User: The target is YfiR family protein, from unclassified Pelagicoccus.
Target sequence: MKMTLLPPKFRHFAIPLIALCLFAATASDSQAQSLNEDSLKANYLLRFVDFVRWEKPKTGHSKIGVLNEPSLYRELKSIAADKSTPTRSFEIVEIDANAPYLDQAKGLDMIYVGRGQKKRWSDIVTNSRQEATITVSSETGFMDSGGLIEFVTLQNRLRFALNLIEVDSYNLGVSSKLAQLAVR
Starting binder sequence: SEVVIQPDDVFIKYRGGRFLAYADDPRFELEVEAEPIDPERGIYRLDIRVRDKDSGKPVARFTIDVSVA

Backbone model:
Amino acid sequence: MKMTLLPPKFRHFAIPLIALCLFAATASDSQAQSLNEDSLKANYLLRFVDFVRWEKPKTGHSKIGVLNEPSLYRELKSIAADKSTPTRSFEIVEIDANAPYLDQAKGLDMIYVGRGQKKRWSDIVTNSRQEATITVSSETGFMDSGGLIEFVTLQNRLRFALNLIEVDSYNLGVSSKLAQLAVR
Amino acid sequence: SEVVIQPDDVFIKYRGGRFLAYADDPRFELEVEAEPIDPERGIYRLDIRVRDKDSGKPVARFTIDVSVA
């Protein structure tokens, strides 16, 4: 009594079910990893804005834009709200990828440039140099185009590189601690 | 009362092939010397010295490694 011909057909149906379970588990793990990474990036962004020096007097208010990274925008908005006080406030804005950047860039102290925006890098960097806006991305090559900070993953840890050559072109200064923490 | 200056109170720039260091507190004067560690990768060791401007006495000194890349 061997039902080997039917089990292969049942195995094919079971394989799709097993693949769906594995896919769901994989998707769940990816979602959890992505949310954890967004939390780390959000905390880094809030530190960057405190470890960079503008020539203008400090107001205790920082405006941070996020372009085309909705999950990071939501996480940053939540963390920034938790960290805001009467004397230190954060304004988090979502930059519309379907509208001109320059119309949305006013008063930005920092802009995080999300995925799929490489054609905009030059214009964003040019404006940011003029406005002393910190530029940050996770996209490879962002610093080669004049961006200031690029997130990198090293040894399974989120790190960042700092474009120290370009800092002066933005009319900014960086804390020696920030410069030391950047990957070499 | 004397405020202890820490590394995150010191700011740096790289301009025209030279490192500059400064602090917001006008009591302090800063000097930086750069030692090339790996010039091909743009890695330098900065020796940052802080002194009280009025007395001339050293207040702090620290060393950091940075990349100019």
């Amino acid at each position: 009594m061997k039902m080997t011909l039917l089990p292969p057909k049942f195995r094919h149906f079971a394989i799709p079910l097993i693949a769906l379970c594995l896919f769901a588990a994989t998707a769940s793990d990816s979602q959890a990893q992505s949310l954890n990474e967004d939390s780390l990036k959000a905390n880094y962004l809030l530190r960057f804005v405190d470890f960079v020096r503008w020539e203008k007097p400090k107001t205790g208010h920082s405006k941070i834009g996020v372009l085309n990274e909705p999950s990071l925008y939501r996480e940053l908005k939540s963390i920034a709200a938790d960290k805001s006080t009467p004397t230190r406030s954060f304004e988090i804005v979502e930059i519309d990828a379907n509208a001109p950047y320059l119309d949305q860039a006013k008063g930005l102290d920092m802009i995080y440039v999300g995925r799929g925006q490489k054609k905009r890098w030059s214009d964003i960097v040019t404006n940011s140099r003029q406005e002393a806006t910190i530029t940050v991305s996770s996209e490879t090559g962002f610093m080669d185009s004049g961006g200031l900070i690029e997130f990198v993953t090293l040894q399974n840890r989120l790190r960042f590189a700092l474009n120290l050559i370009e800092v002066d072109s933005y009319n900014l200064g960086v804390s020696s601690k920030l410069a030391q923490l950047a990957v070499r | 009362s004397e405020v202890v200056i820490q590394p995150d109170d010191v700011f740096i720039k790289y301009r025209g092939g030279r490192f500059l260091a400064y602090a917001d507190d006008p009591r302090f004067e800063l000097e930086v010397e750069a030692e090339p560690i790996d010039p091909e990768r743009g890695i330098y060791r900065l020796d940052i010295r802080v002194r009280d401007k009025d007395s001339g006495k050293p207040v702090a000194r620290f060393t950091i490694d940075v990349s100019v890349a």
The structures are computed models, and whether each change helps or hurts binding is likewise a computational prediction, with no measurement behind it. I only have budget for variants that improve binding. Does D8E, in a loop near the binder's start, qualify?

Reply: It qualifies; predicted binding goes up. Asp8 lies against the target's Lys177, while Glu8 rests on the target's Phe51. The acid stays and gains length, which probably helps it reach Phe51. The binder's Ile43 loses its contact with the target's Arg184, so the contacts explain the gain only partly. D8E joins the parent.

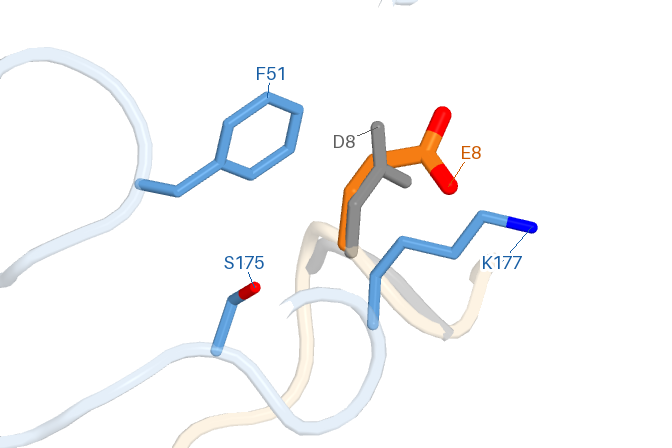
Binder swap D8E near target residues Phe51, Ser175 and Lys177, with the old side chain gray, the new one orange and the target blue. Here and below, any dashes link polar atoms that lie close in one sampled model; a bond that most other predictions lack is treated as absent in the text.

User: Tell me if I64E, on the binder's last strand, compromises binding.

Reply: Yes, binding is predicted to be compromised. Ile64 packs against the target's Ser176 and Gln180, and Glu64 still touches both. What changes is the character of the side chain: a charged group probably pays more than a greasy one to sit against this surface. Nearby, the binder's Arg15 also loses its packing on the target's Asp168. The parent keeps Ile64.

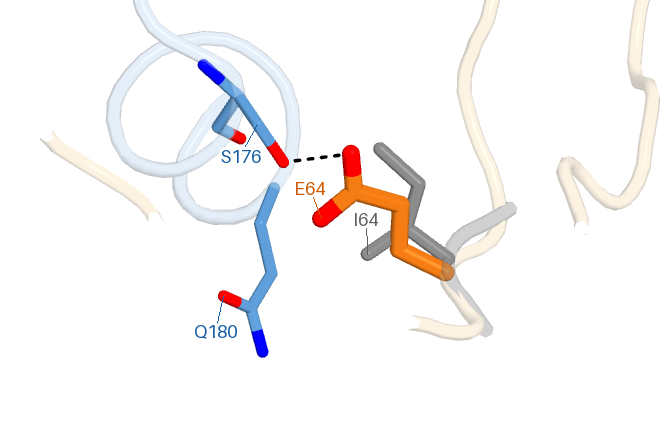
Binder swap I64E beside target residues Ser176 and Gln180.

User: What would you expect if S1A and F19I were applied together to the binder and then tested against the target?

Reply: Expect roughly unchanged binding, by the prediction. Ser1, in the leading loop, has no steady target contact, and neither does Ala1. Phe19, on the second strand, only grazes the target's Leu164, and Ile19 loses even that. Side chains with so little contact probably have little to give or lose. The parent stays as it was.

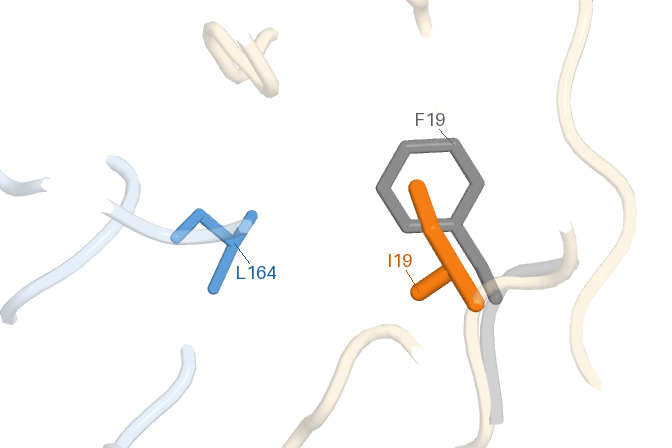
Binder swap F19I near target residue Leu164.

User: Does the pair Y22W and A69Q qualify as an improvement?

Reply: It does; predicted binding goes up. Tyr22, on the second strand, packs on the target's Arg53, and Trp22 packs on the target's Gly173 instead. At the chain's end, Ala69 touches nothing steadily, while Gln69 lightly meets the target's Asn163 and Ile165. Trp's larger aromatic surface may help, but the swaps are not separated, so neither earns the credit alone. Both enter the parent.

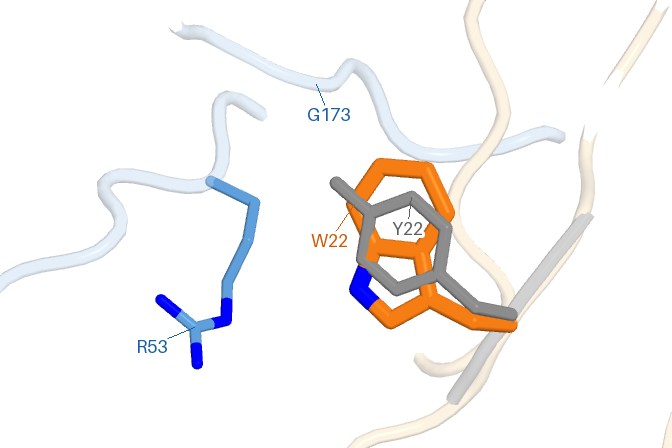
Binder swap Y22W near target residues Arg53 and Gly173.

User: Does F11N, on the binder's first strand, compromise binding?

Reply: No, binding is predicted to stay about level. Phe11 packs on the target's Arg53, Val174 and Ser175. Asn11 keeps only Arg53, adding a hydrogen bond to it. Meanwhile the backbone of the binder's Glu8 gains hydrogen bonds to Arg53 and Ser175. The new polar contacts plausibly offset the lost packing. The parent keeps Phe11.

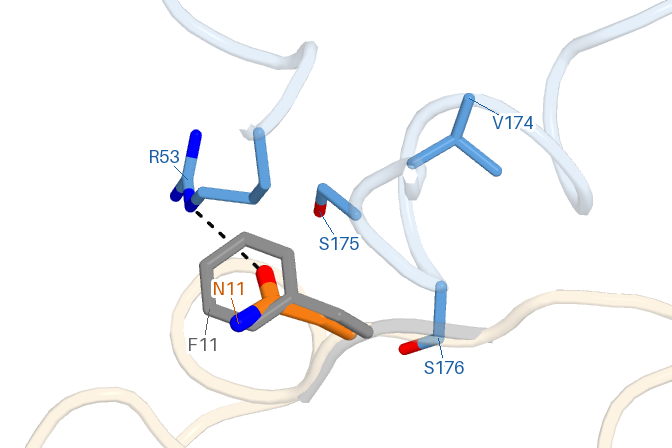
Binder swap F11N near target residues Arg53, Val174, Ser175 and Ser176.

User: Suppose P7L, in the leading loop, and I48L, on the fourth strand, go in together. What would you expect?

Reply: Expect stronger binding, according to the prediction. Pro7 packs on the target's Lys177 and its backbone hydrogen-bonds to Ser176; Leu7 packs on both residues. The backbones of the binder's Glu8 and Val10 gain hydrogen bonds to the target's Ser175 and Ser176. Position 48 only skims Ser176 either way, so Leu7's greasy contact is the likelier contributor, though the pair was not split. Both swaps are carried forward.

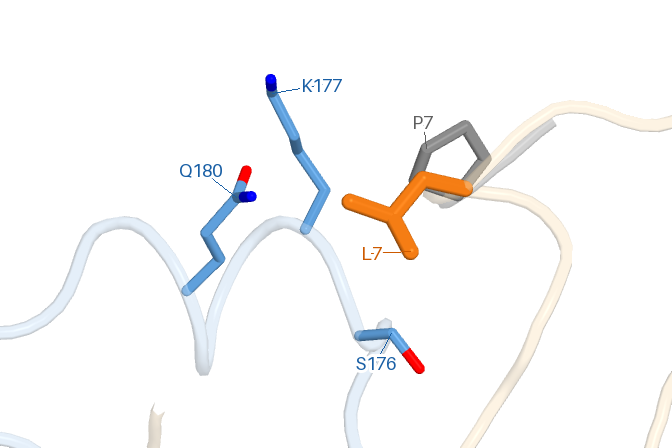
Binder swap P7L near target residues Ser176, Lys177 and Gln180.

User: I can only pay for gains. Do I12V and V66A, on the first and last strands, qualify as a pair?

Reply: They don't; predicted binding falls sharply, and the model no longer settles on a way to dock the binder. In the parent, Ile12 pairs backbone to backbone with the target's Val174, and Val66 packs on the target's Leu164 and Ala179. Both swaps trim greasy side chains, which probably weakens the packing here, but the pair cannot say which matters more. The parent is unchanged.

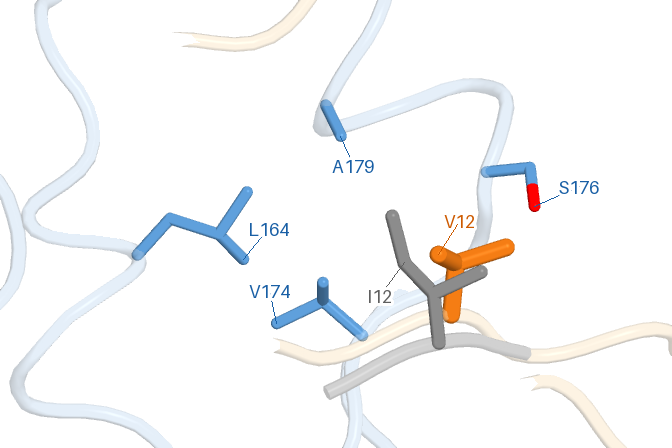
Binder swap I12V, laid onto the earlier design's pose, near target residues Leu164, Val174, Ser176 and Ala179.

User: Tell me if K13H, on the first strand, and L48F, on the fourth, compromise binding together.

Reply: Yes, badly, by the prediction, and no dependable docked pose emerges. Lys13 forms a salt bridge with the target's Asp168, and its side chain hydrogen-bonds to the backbone of the target's Leu172. His is shorter and often uncharged, so it probably replaces that salt bridge poorly. Leu48 merely skims Ser176, but Phe48's share remains untested. The parent keeps Lys13 and Leu48.

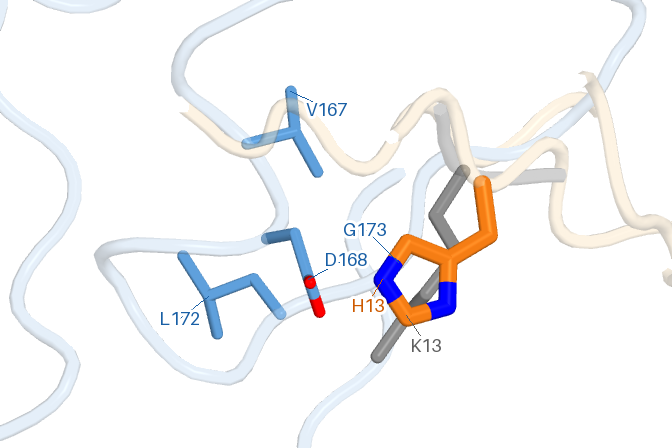
Binder swap K13H, laid onto the earlier design's pose, near target residues Val167, Asp168, Leu172 and Gly173.

User: What would you expect from F11W and Y14V, both on the first strand?

Reply: Expect stronger binding, as predicted. Phe11 packs on the target's Arg53, Val174 and Ser175; Trp11 keeps all three and adds Phe51 and Val52, probably because its aromatic surface is larger. Val14 still packs on the target's Ile165, as Tyr14 does. The binder also shifts, and Val68 gains backbone pairing with the target's Leu164 and Ile165. The credit belongs to the pair, and both swaps join the parent.

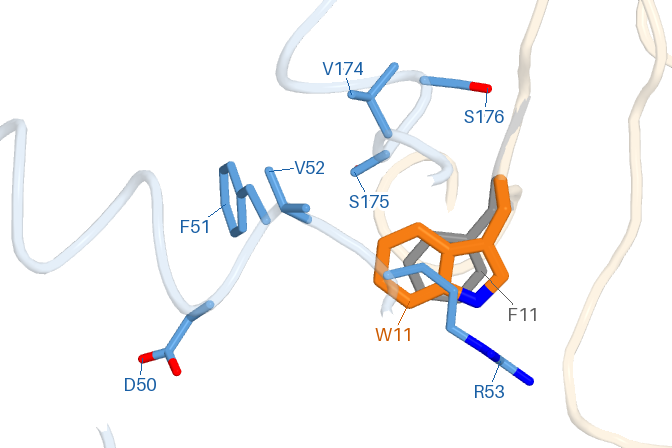
Binder swap F11W near target residues Phe51, Val52, Arg53, Val174 and Ser175.

User: Do D24K and V68G, both in loops, qualify for a budget reserved for improvements?

Reply: They don't; predicted binding drops a long way, with no trustworthy pose. Asp24 forms a salt bridge with the target's Arg53, and Lys24 would put positive charge beside positive charge, a likely source of trouble. Val68 pairs through its backbone with the target's Leu164 and Ile165, so Gly68 may matter too. The design doesn't separate them. The parent stands.

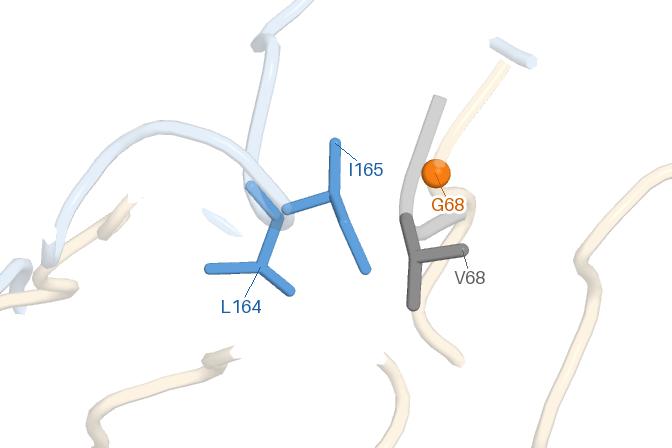
Binder swap V68G, laid onto the earlier design's pose, near target residues Leu164 and Ile165.

User: Is binding compromised by I64M and S67L, both on the last strand?

Reply: Yes, severely, in the prediction. Met64 keeps Ile64's contact with the target's Ser176 but loses Gln180. Ser67 packs on the target's Arg184, whereas Leu67 only brushes Val183. The binder moves, and Leu7 and Glu8 both lose their packing on the target's Lys177. The bulkier Leu67 may not fit the old placement, but the pair leaves blame unassigned. The parent is kept.

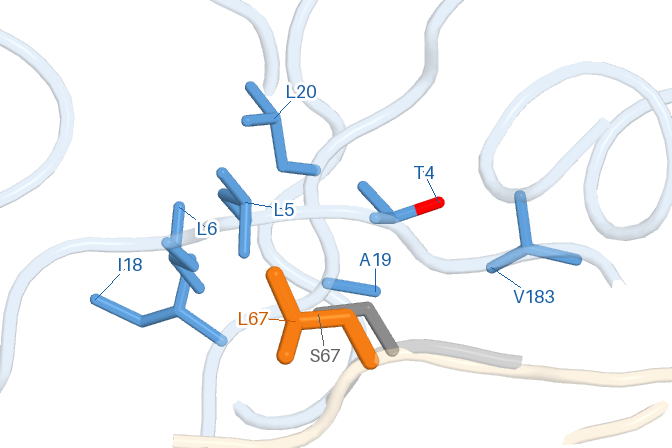
Binder swap S67L, with the old binder laid onto the new pose, near target residues Leu5, Leu20 and Val183.

User: What would you expect if L7F and I12V were combined?

Reply: Expect much weaker binding, by the prediction, with no settled pose. Leu7 packs on the target's Ser176, Lys177 and Gln180; Ile12 packs on Leu164 and Ser176 while pairing with Val174's backbone. Phe7 is bulkier and Val12 smaller, so either could upset the fit. Val12 also appeared in the failed pair with V66A, yet it has never been tested alone. The parent doesn't change.

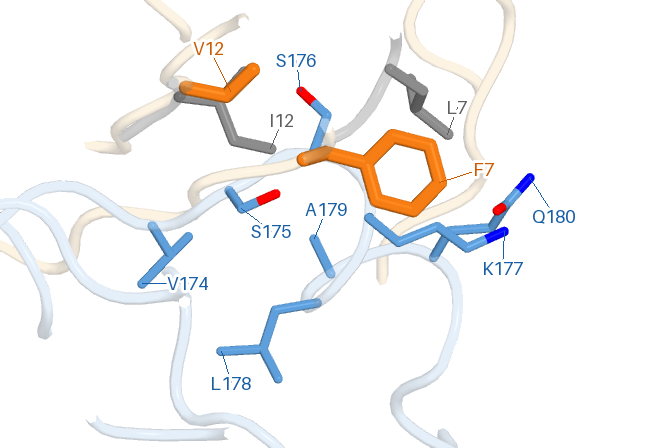
Binder swaps L7F and I12V, laid onto the earlier design's pose, near target residues Val174, Ser176, Lys177 and Gln180.

User: Would E8S plus I12R earn a place among improving variants?

Reply: No; predicted binding is far weaker, and the docked pose is lost. Glu8 packs on the target's Lys177, and its backbone hydrogen-bonds to Ser175. Ile12 packs on the target's Leu164 and Ser176. Arg12 would place a charge against greasy Leu164, a probable penalty, while Ser8 gives up an acid near Lys177. Their shares can't be divided. The parent retains Glu8 and Ile12.

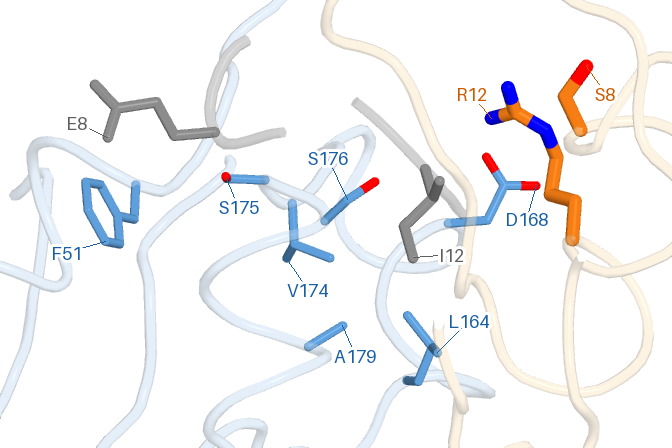
Binder swaps E8S and I12R, laid onto the earlier design's pose, near target residues Leu164, Val174, Ser175 and Ser176.

User: Tell me if W11H alone compromises binding.

Reply: It does, heavily, by the prediction, and the model finds no reliable pose. Trp11 spans the target's Phe51, Val52, Arg53, Val174 and Ser175. His is much smaller, so it probably can't cover that patch. Size isn't the whole story, though: Asn11 held level in an earlier parent, and the contacts don't explain the difference. Trp11 stays.

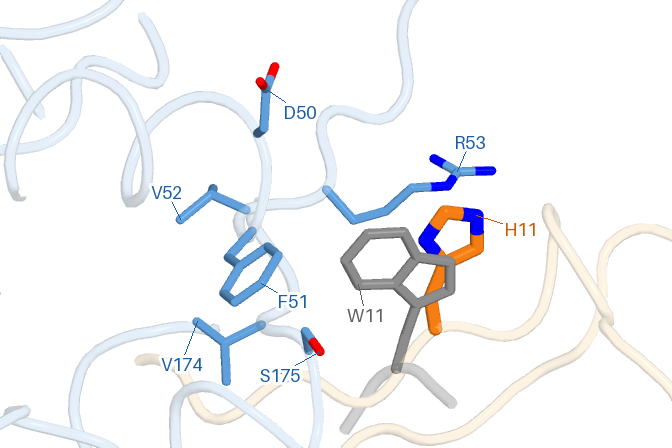
Binder swap W11H, laid onto the earlier design's pose, near target residues Phe51, Val52, Arg53, Val174 and Ser175.

User: What would you expect from I12M on its own?

Reply: Expect roughly unchanged binding, as predicted. Met12 keeps Ile12's packing on the target's Leu164 and Ser176 and its backbone pairing with Val174, and adds packing on Val174. The binder shifts slightly in its contacts, with Val10 now packing on Ser176 and Val14 on Leu164. Met is also greasy and of similar size, which likely explains the tie. The parent keeps Ile12.

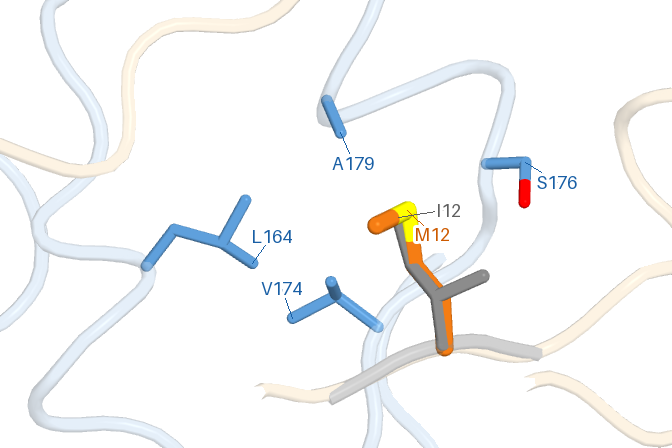
Binder swap I12M near target residues Leu164, Val174, Ser176 and Ala179.

User: Do K13R and V68F together qualify as a gain?

Reply: They don't; predicted binding falls steeply. Lys13's salt bridge with the target's Asp168 disappears, and Arg13 pairs with the target's Glu55 instead. Phe68 packs on Leu164 but loses Val68's backbone pairing with Leu164 and Ile165. The binder shifts, and Ile12 comes off Leu164. Keeping the positive charge evidently doesn't preserve the old contacts, though Phe68's bulk may be what moves the binder. The parent remains.

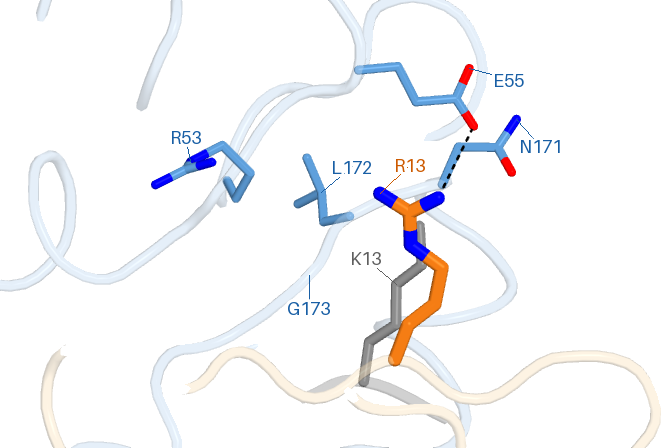
Binder swap K13R, with the old binder laid onto the new pose, near target residues Arg53, Glu55, Leu172 and Gly173.

User: Which design is best overall?

Reply: It is the parent as it now stands, carrying P7L, D8E, F11W, Y14V, Y22W, I48L and A69Q. Its predicted binding is far stronger than the starting design's.
Best design sequence: SEVVIQLEDVWIKVRGGRFLAWADDPRFELEVEAEPIDPERGIYRLDLRVRDKDSGKPVARFTIDVSVQ

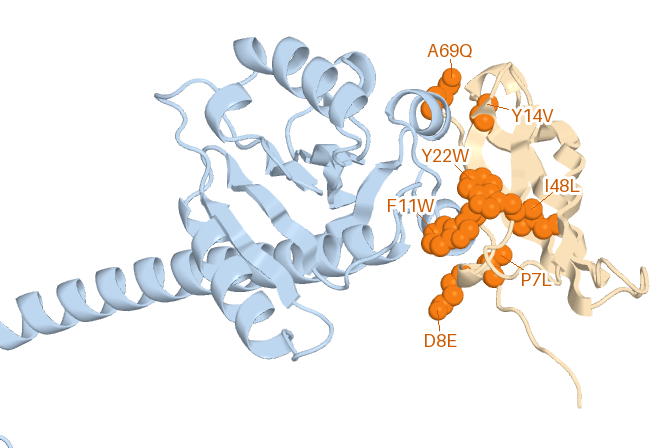
The whole complex, with the target pale blue, the binder pale orange and the side chains that differ from the start shown as orange spheres.

User: So what does this target want from a binder?

Reply: The predictions favor a first strand that lies along the target's Val174 to Ser176 stretch. Position 11 favors a broad aromatic, Trp, over the target's Phe51 to Arg53; His fails there. Position 12 favors a greasy side chain the size of Ile or Met; Val and Arg appear only in failed pairs. Lys13 and Arg15 both form salt bridges with the target's Asp168, and neither His nor Arg at 13 came through, though each had a partner swap.

Around that strand, Leu7 and Glu8 suit the surface near Ser176 and Lys177, Trp22 sits well by Arg53 and Gly173, and Asp24 answers Arg53's positive charge. On the last strand and just after it, keep Ile64 greasy, since Glu there weakens predicted binding, and keep Val66, Ser67 and Val68, whose replacements all sit in failed pairs. Avoid charge against the greasy patch around Leu164, positive charge facing Arg53, and changes in bulk where the binder already fits closely.